Sixteen sets of swaps in a nanobody against a DUF411 domain protein

The target was a DUF411 domain-containing protein from Burkholderiales, and the sequence used may be only one domain of it. The binder was a nanobody of 122 residues. Residues in both chains are numbered sequentially along the sequences shown here.

Target sequence: MLRVGRAMAAGGVAWGLGAWPGWVGAQQRPQVEIWKGPSCECCHDWMAHLRRHGLDIGPVHDEGNTEARQRLGIPLRLGSCHTGWVMGYALEGHVPAEDVWRLLRERPDAAGLAVPGMPVGSPGMDGAAYQGRRDPFAVLLVDRQGRTRVWRQVG

Starting nanobody: QVQLVESGGGSVQAGGSLRLSCAASGSSISKYVVGWYRQAPGKQRELVAAISNNGQTLYADFVKGRFTISRDNAKNTVYLQMNSLKPEDTAVYYCKALLAYYDSSVKKYSYWGQGTQVTVSS

The predicted pose of the binder on its target:
């Protein structure tokens, strides 16, 4: 008996469970636009970190990040291997997702956050090759004039 | 320079709805990330929802699907639709616009409205 086609109501059942339009928590995740060098593995690991913590990745530009860093208001001295942009804020370097969420929640009058360089143990600098080593680092809040204060001390 | 005026507040019984408006003048709201904040007596101001210049949204956990932020750039206005209101939603609601791009010549990047009262009675 070939009535399998009448089980097409199964699509309606899946429709009710996974795609309910009233889910506020299922609305778009904030997307981080990325500028990085073309072969930056720690940048990819950082992006994976963001995805694991409720952020999404928007356009990715792999022509380097020097122009974007400057245009988005982060001084060269605070530079790292990648620059992000999310909901009005620049993210320079291996900024932990929890600091990004705090930034988006508090929305200070600032250009964004920076983790200068590539500190060992920061997100994307913490794979097995680092053998669990974690150097202390600061997440810096960067104001519109390029001045900094400590947003959070890690380690 | 942008000026922001909130409206649509008022008194409503629990379970009711209100629609708040944040009307901008002096500049296009399209340049800004806009947030709704609230402040209850004796509490610090807290984010309720934000909408980016390109339409991405973010909601505080306490919203739990009850509120919807939206923007209408043609009307130069951002809205907060507030459904299933509870007495704990009672607060003054403010909108804030933050410039969505960097310009080193700009001295002021954020602007607040004056607030609109929302009162939810049980």

Every structure and every verdict on binding here came from computation; nothing was measured in a laboratory.

In its predicted pose, the starting nanobody centred on the target's loop residue Met87, which lay against three binder residues: Val33 in CDR1, and Ser52 and Leu58 in CDR2. Leu58 also reached the target's helix residues Trp101 and Leu104, while the framework residue Leu47 rested on target Arg105. At one edge, binder Gln56 hydrogen-bonded to the backbone of target Gln31. CDR3 covered the rest: Lys96 hydrogen-bonded to the backbone of target Arg107, Leu98 sat on Tyr89, Tyr102 covered Leu72 and Gly73, and Tyr109 lay against Arg144. Each mutant below was built on the parent, meaning the best design so far.

The first mutant carried A50S, I51L and T57I, all in CDR2. In the parent, Ala50 lightly touched target Met87 and Arg107, Ile51 grazed Met87, and Thr57 grazed Gln28. The combination was expected to hurt binding badly, so the parent stayed. The prediction no longer settled on a trustworthy placement, leaving no new contacts to read. The old contacts were too slight to show which swap mattered.

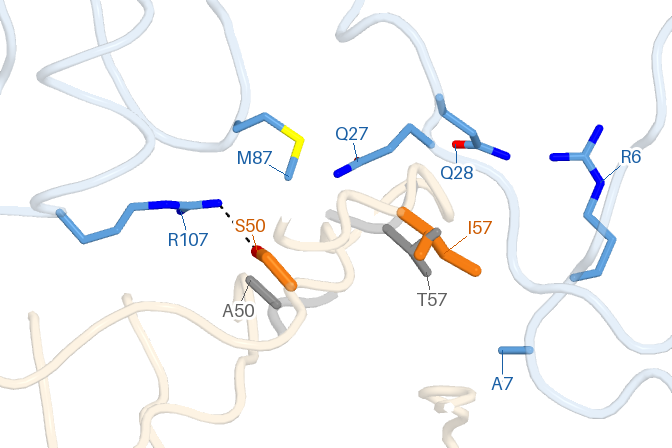
Close-up of T57I and A50S, with old side chains in gray, new ones in orange and target residues in blue, including Gln28, Met87 and Arg107. Here and below, any dashes link polar atoms that lie close in one sampled model; the text goes by what most predictions agree on, which may be fewer bonds.

The next mutant had one swap, T57L, at the CDR2 position that grazed target Gln28. It was predicted to bind about as well as the parent, which was kept. Leu57 still only brushed Gln28, and binder Tyr102 gained contact with target Arg71. Position 57 probably sits too far out for a greasier side chain to matter much.

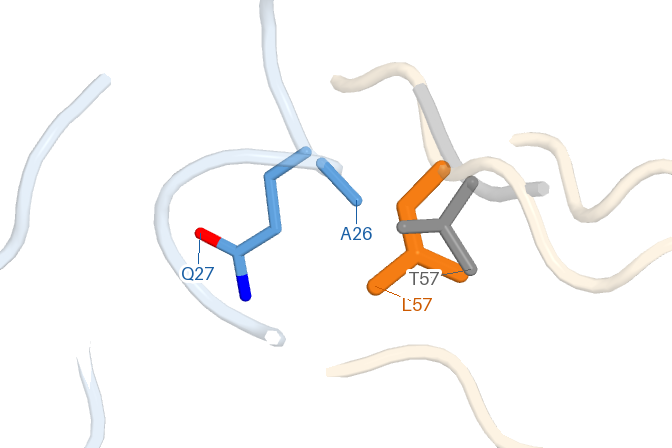
Close-up of T57L, with target residues Ala26 and Gln27 drawn.

Q56E, L98R and S105D came next. Gln56 held the hydrogen bond to the backbone of target Gln31, Leu98 sat on Tyr89, and Ser105, in CDR3, had no steady contact with the target. This mutant was expected to hurt a great deal, and the parent was unchanged. No reliable pose emerged, and with three changes in charge made at once, the loss could not be assigned to any one of them.

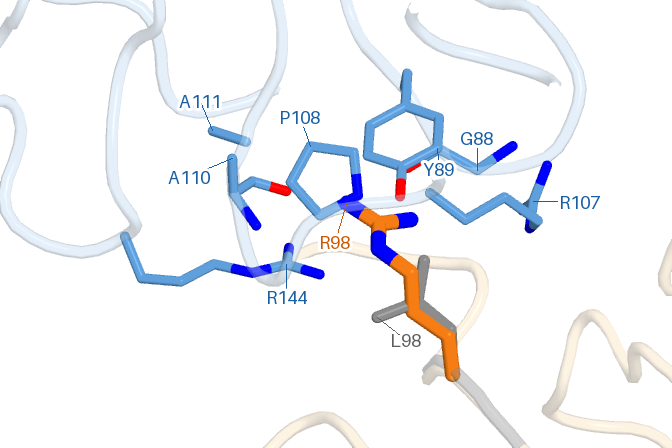
Close-up of L98R laid onto the earlier design's pose, with target residues Tyr89, Arg107, Ala110 and Arg144 among those drawn.

Another triple mutant combined S52N, Y102D and S110D. Ser52 touched target Met87, Tyr102 covered Leu72 and Gly73, and Ser110 lightly touched Asp109. Again the predicted loss was large, and the parent was retained. The model could not place this mutant with confidence. Asp102 would have offered charge where an aromatic ring had met Leu72, which may have contributed, but the trio does not isolate it.

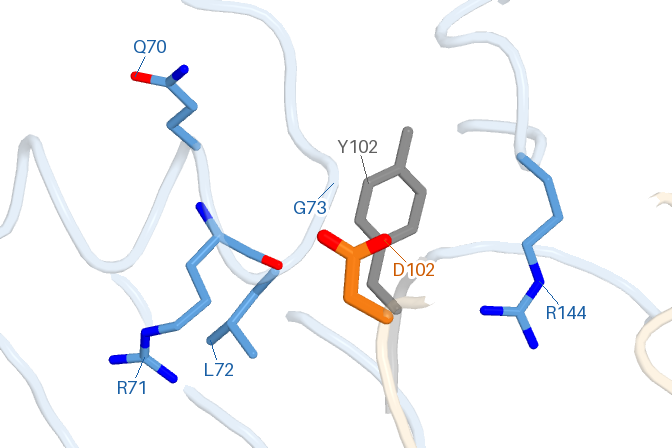
Close-up of Y102D laid onto the earlier design's pose, with target residues Arg71, Leu72, Gly73 and Arg144 among those drawn.

Q56E was then made alone, altering the residue that hydrogen-bonded to the backbone of Gln31 and lay against it. By itself it was expected to hurt severely, and the parent stood. No dependable pose remained. Glutamate is nearly the same size as glutamine, so the likely problem was the negative charge replacing a neutral amide. This one swap was also enough to account for the earlier failure of Q56E with L98R and S105D.

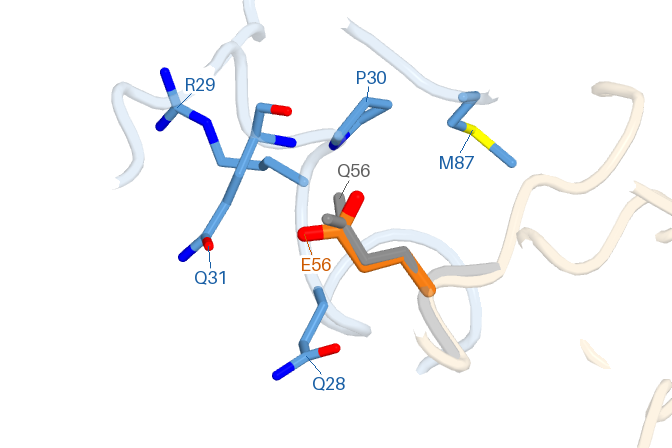
Close-up of Q56E laid onto the earlier design's pose, with target residues Gln28, Arg29, Pro30, Gln31 and Met87 drawn.

S52T was a small change at the CDR2 serine resting on target Met87. The prediction was nonetheless a large loss, so the parent carried on. The mutant's placement became uncertain. Threonine keeps the hydroxyl and adds a methyl group, which suggests there was little spare room beside Met87.

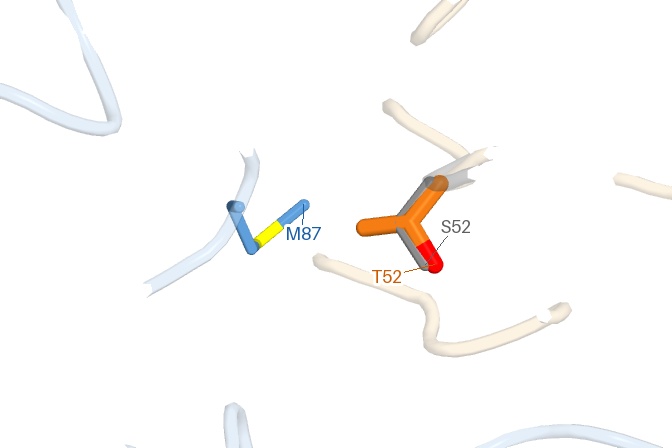
Close-up of S52T, with target residue Met87 drawn.

S52Y was combined with Y101I and Y109G. Ser52 touched Met87, Tyr101 lightly touched target Trp85 and Arg144, and Tyr109 lay against Arg144. Binding was expected to suffer heavily, and the parent was not replaced. No pose could be trusted. Tyrosine is far bulkier than serine, in keeping with a tight fit at position 52, but two CDR3 aromatics had also been lost.

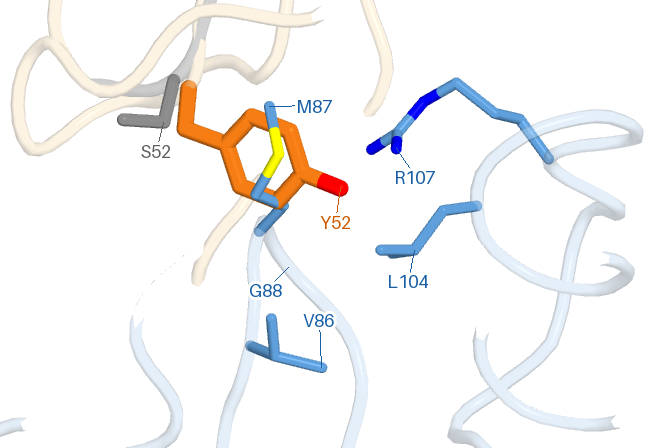
Close-up of S52Y laid onto the earlier design's pose, with target residues Met87, Gly88, Leu104 and Arg107 among those drawn.

S52N was next tried alone, at the same contact with target Met87. The mutant was predicted to be far weaker than the parent, which remained in place. Its pose was not reliable either. Asparagine is larger than serine, so crowding is again the simplest inference, and this swap alone could have sunk the earlier trio of S52N, Y102D and S110D.

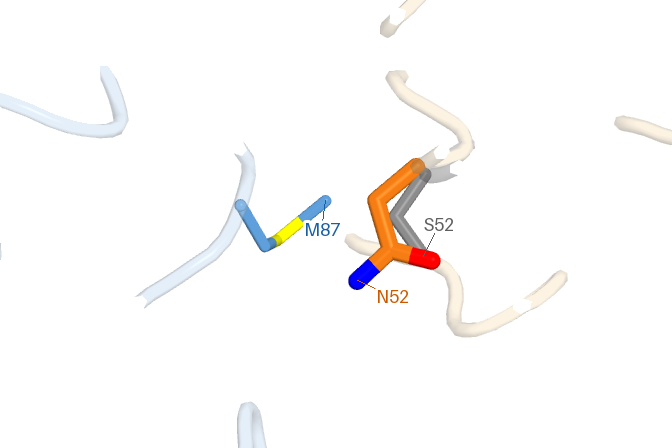
Close-up of S52N laid onto the earlier design's pose, with target residue Met87 drawn.

A further mutant joined A50S, S52D and L98F. Ala50 lightly touched Met87 and Arg107, Ser52 rested on Met87, and Leu98 sat on Tyr89. A large loss was expected, and the parent held. The modelled complex was too uncertain to interpret. Aspartate at 52 brought both extra size and a charge next to Met87, a plausible cause, though the other two swaps cannot be cleared.

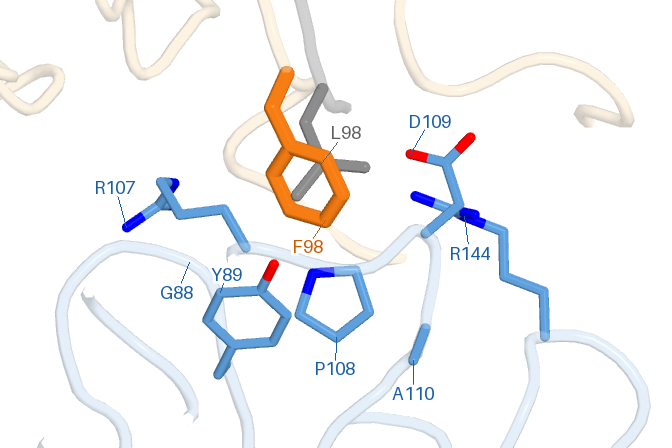
Close-up of L98F, with target residues Gly88, Tyr89, Arg107, Ala110 and Arg144 among those drawn.

A50N, L98W and S110I were made together. The parent residues were Ala50, lightly touching Met87 and Arg107; Leu98, on Tyr89; and Ser110, lightly touching Asp109. This too was expected to hurt strongly, so the parent was kept. No confident placement was found. All three replacements were larger, which may have crowded the interface, but nothing separates their effects.

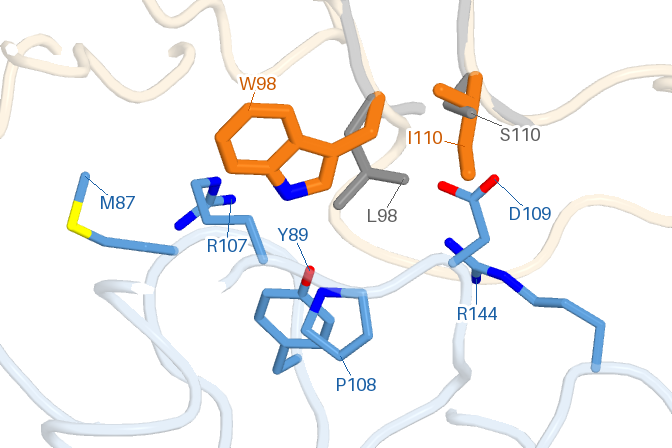
Close-up of L98W and S110I laid onto the earlier design's pose, with target residues Tyr89, Arg107, Asp109 and Arg144 among those drawn.

G55V, L98V and Y109H followed. Gly55, in CDR2, had no steady contact with the target, Leu98 sat on Tyr89, and Tyr109 lay against Arg144. The mutant was expected to hurt, though by less than the large losses above, and the parent was unchanged. Its pose was unreliable. Valine has less surface than leucine to offer Tyr89, one possible factor among three.

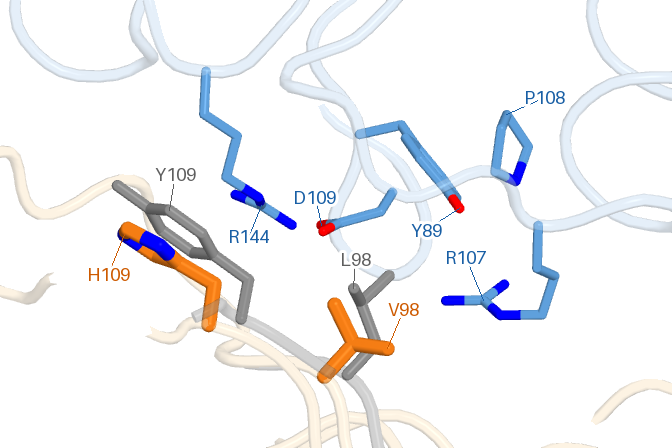
Close-up of L98V and Y109H, with target residues Tyr89, Arg107, Asp109 and Arg144 among those drawn.

S52T returned in company with Q56R and A100P. Ser52 rested on Met87, Gln56 hydrogen-bonded to the backbone of Gln31, and Ala100, in CDR3, lightly touched Trp85 and Gly88. A severe loss was predicted, and the parent stayed. The model gave no placement worth reading. S52T had already been damaging alone, so this result says little about the arginine or the proline.

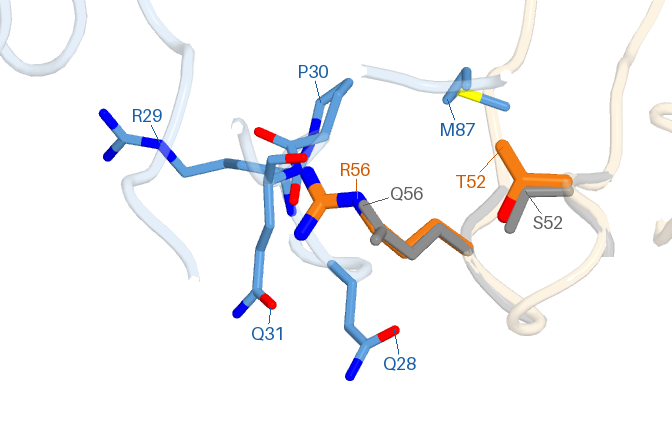
Close-up of Q56R and S52T laid onto the earlier design's pose, with target residues Gln28, Arg29, Gln31 and Met87 among those drawn.

The next mutant paired L98R with Y102P and S110T, all in CDR3. Leu98 sat on Tyr89, Tyr102 covered Leu72 and Gly73, and Ser110 lightly touched Asp109. Together these swaps were expected to help greatly, and this mutant became the new parent. The pose shifted. Arg98 kept its contact with Tyr89 and hydrogen-bonded to the backbones of Gly88 and Ala110, despite lying near the like charges of Arg107 and Arg144. Pro102 still met Leu72, Thr110 still only grazed Asp109, and Tyr101 now lay on Trp85, while Lys96 lost its hydrogen bond to Arg107. The new hydrogen bonds of Arg98 are a likely source of the gain, but the three swaps were not tested apart.

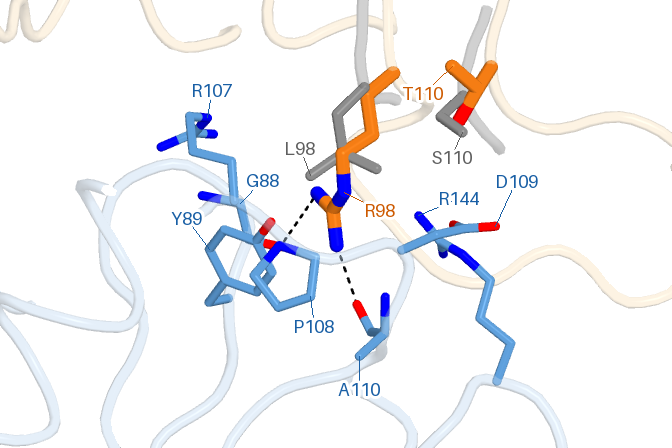
Close-up of L98R and S110T, with target residues Gly88, Tyr89, Arg107, Asp109 and Ala110 among those drawn.

On this new parent, R98W, L99Y and Y101F were combined. Arg98 made the contacts just described, Leu99 hydrogen-bonded to Arg144 through its own backbone, and Tyr101 lay on Leu72 and Trp85. The mutant was expected to bind far less well, so the parent was retained. This time a pose could be read, and it had shifted: Trp98 only skimmed Tyr89 and Arg107, Tyr99 only brushed Arg144, Phe101 had no steady contact, and Leu47 lost its hold on Arg107. Tryptophan could not replace both of arginine's backbone hydrogen bonds, probably part of the loss.

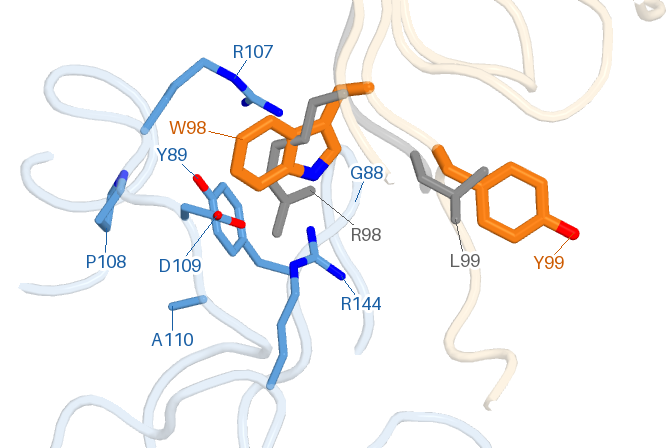
Close-up of R98W and L99Y, with target residues Gly88, Tyr89, Arg107, Ala110 and Arg144 among those drawn.

S52K put a lysine where Ser52 rested on target Met87. The expected effect was a large loss, and the parent was kept. The pose was no longer dependable. Lysine is both long and charged, and either trait would suit a tight spot beside Met87 poorly.

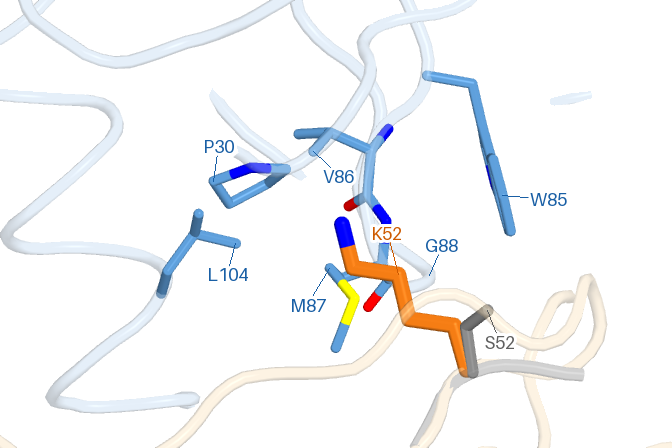
Close-up of S52K laid onto the earlier design's pose, with target residues Trp85, Met87, Gly88 and Leu104 among those drawn.

N53D changed a CDR2 residue with no steady contact with the target. It was expected to help, by a plain margin, and it replaced the parent. Asp53 made no steady contact either, but Lys96 regained its hydrogen bond to the backbone of target Arg107. The contacts do not explain how a swap at 53 would bring that about.

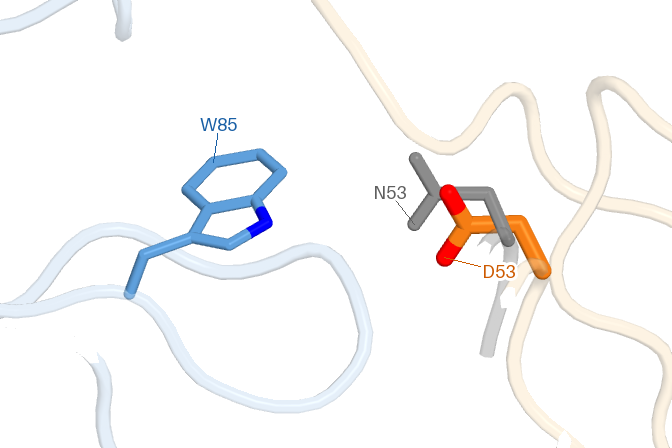
Close-up of N53D, with target residue Trp85 drawn.

That last mutant was the best design overall, predicted to bind far better than the starting nanobody. It carried N53D, L98R, Y102P and S110T.

Final nanobody: QVQLVESGGGSVQAGGSLRLSCAASGSSISKYVVGWYRQAPGKQRELVAAISDNGQTLYADFVKGRFTISRDNAKNTVYLQMNSLKPEDTAVYYCKARLAYPDSSVKKYTYWGQGTQVTVSS

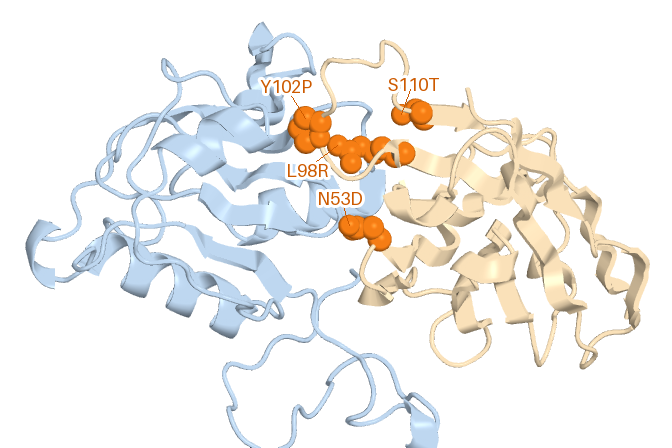
The whole final complex, with the target in pale blue, the binder in pale orange and the side chains that differ from the start as orange spheres.

The predictions favor a binder that keeps a small serine at position 52, against target Met87. Threonine, asparagine and lysine each hurt badly there on their own, and tyrosine and aspartate appeared only in failed combinations. Position 56 calls for a neutral glutamine that hydrogen-bonds to the backbone of Gln31. Glutamate alone was damaging, while arginine was tried only alongside the harmful S52T.

In CDR3, the best-supported choice at 98 is arginine, which can lie on Tyr89 and hydrogen-bond to the backbones of Gly88 and Ala110. Some doubt remains, because its gain came together with Y102P and S110T, and phenylalanine, tryptophan and valine failed only in company. Proline at 102, against Leu72, and threonine at 110, which hydrogen-bonds to Asp109 in the final model, share that same uncertain credit. Tyrosines at 101, meeting Leu72 and Trp85, and at 109, against Arg144, look worth keeping, though their replacements were never tested alone.

Leu47 and Leu58 supply greasy contacts and Lys96 a hydrogen bond, but none of the three was varied. Away from the core, leucine at 57 made little difference, and aspartate at 53 was favored for reasons the contacts do not show. The clearest things to avoid are extra bulk at 52 and a negative charge at 56.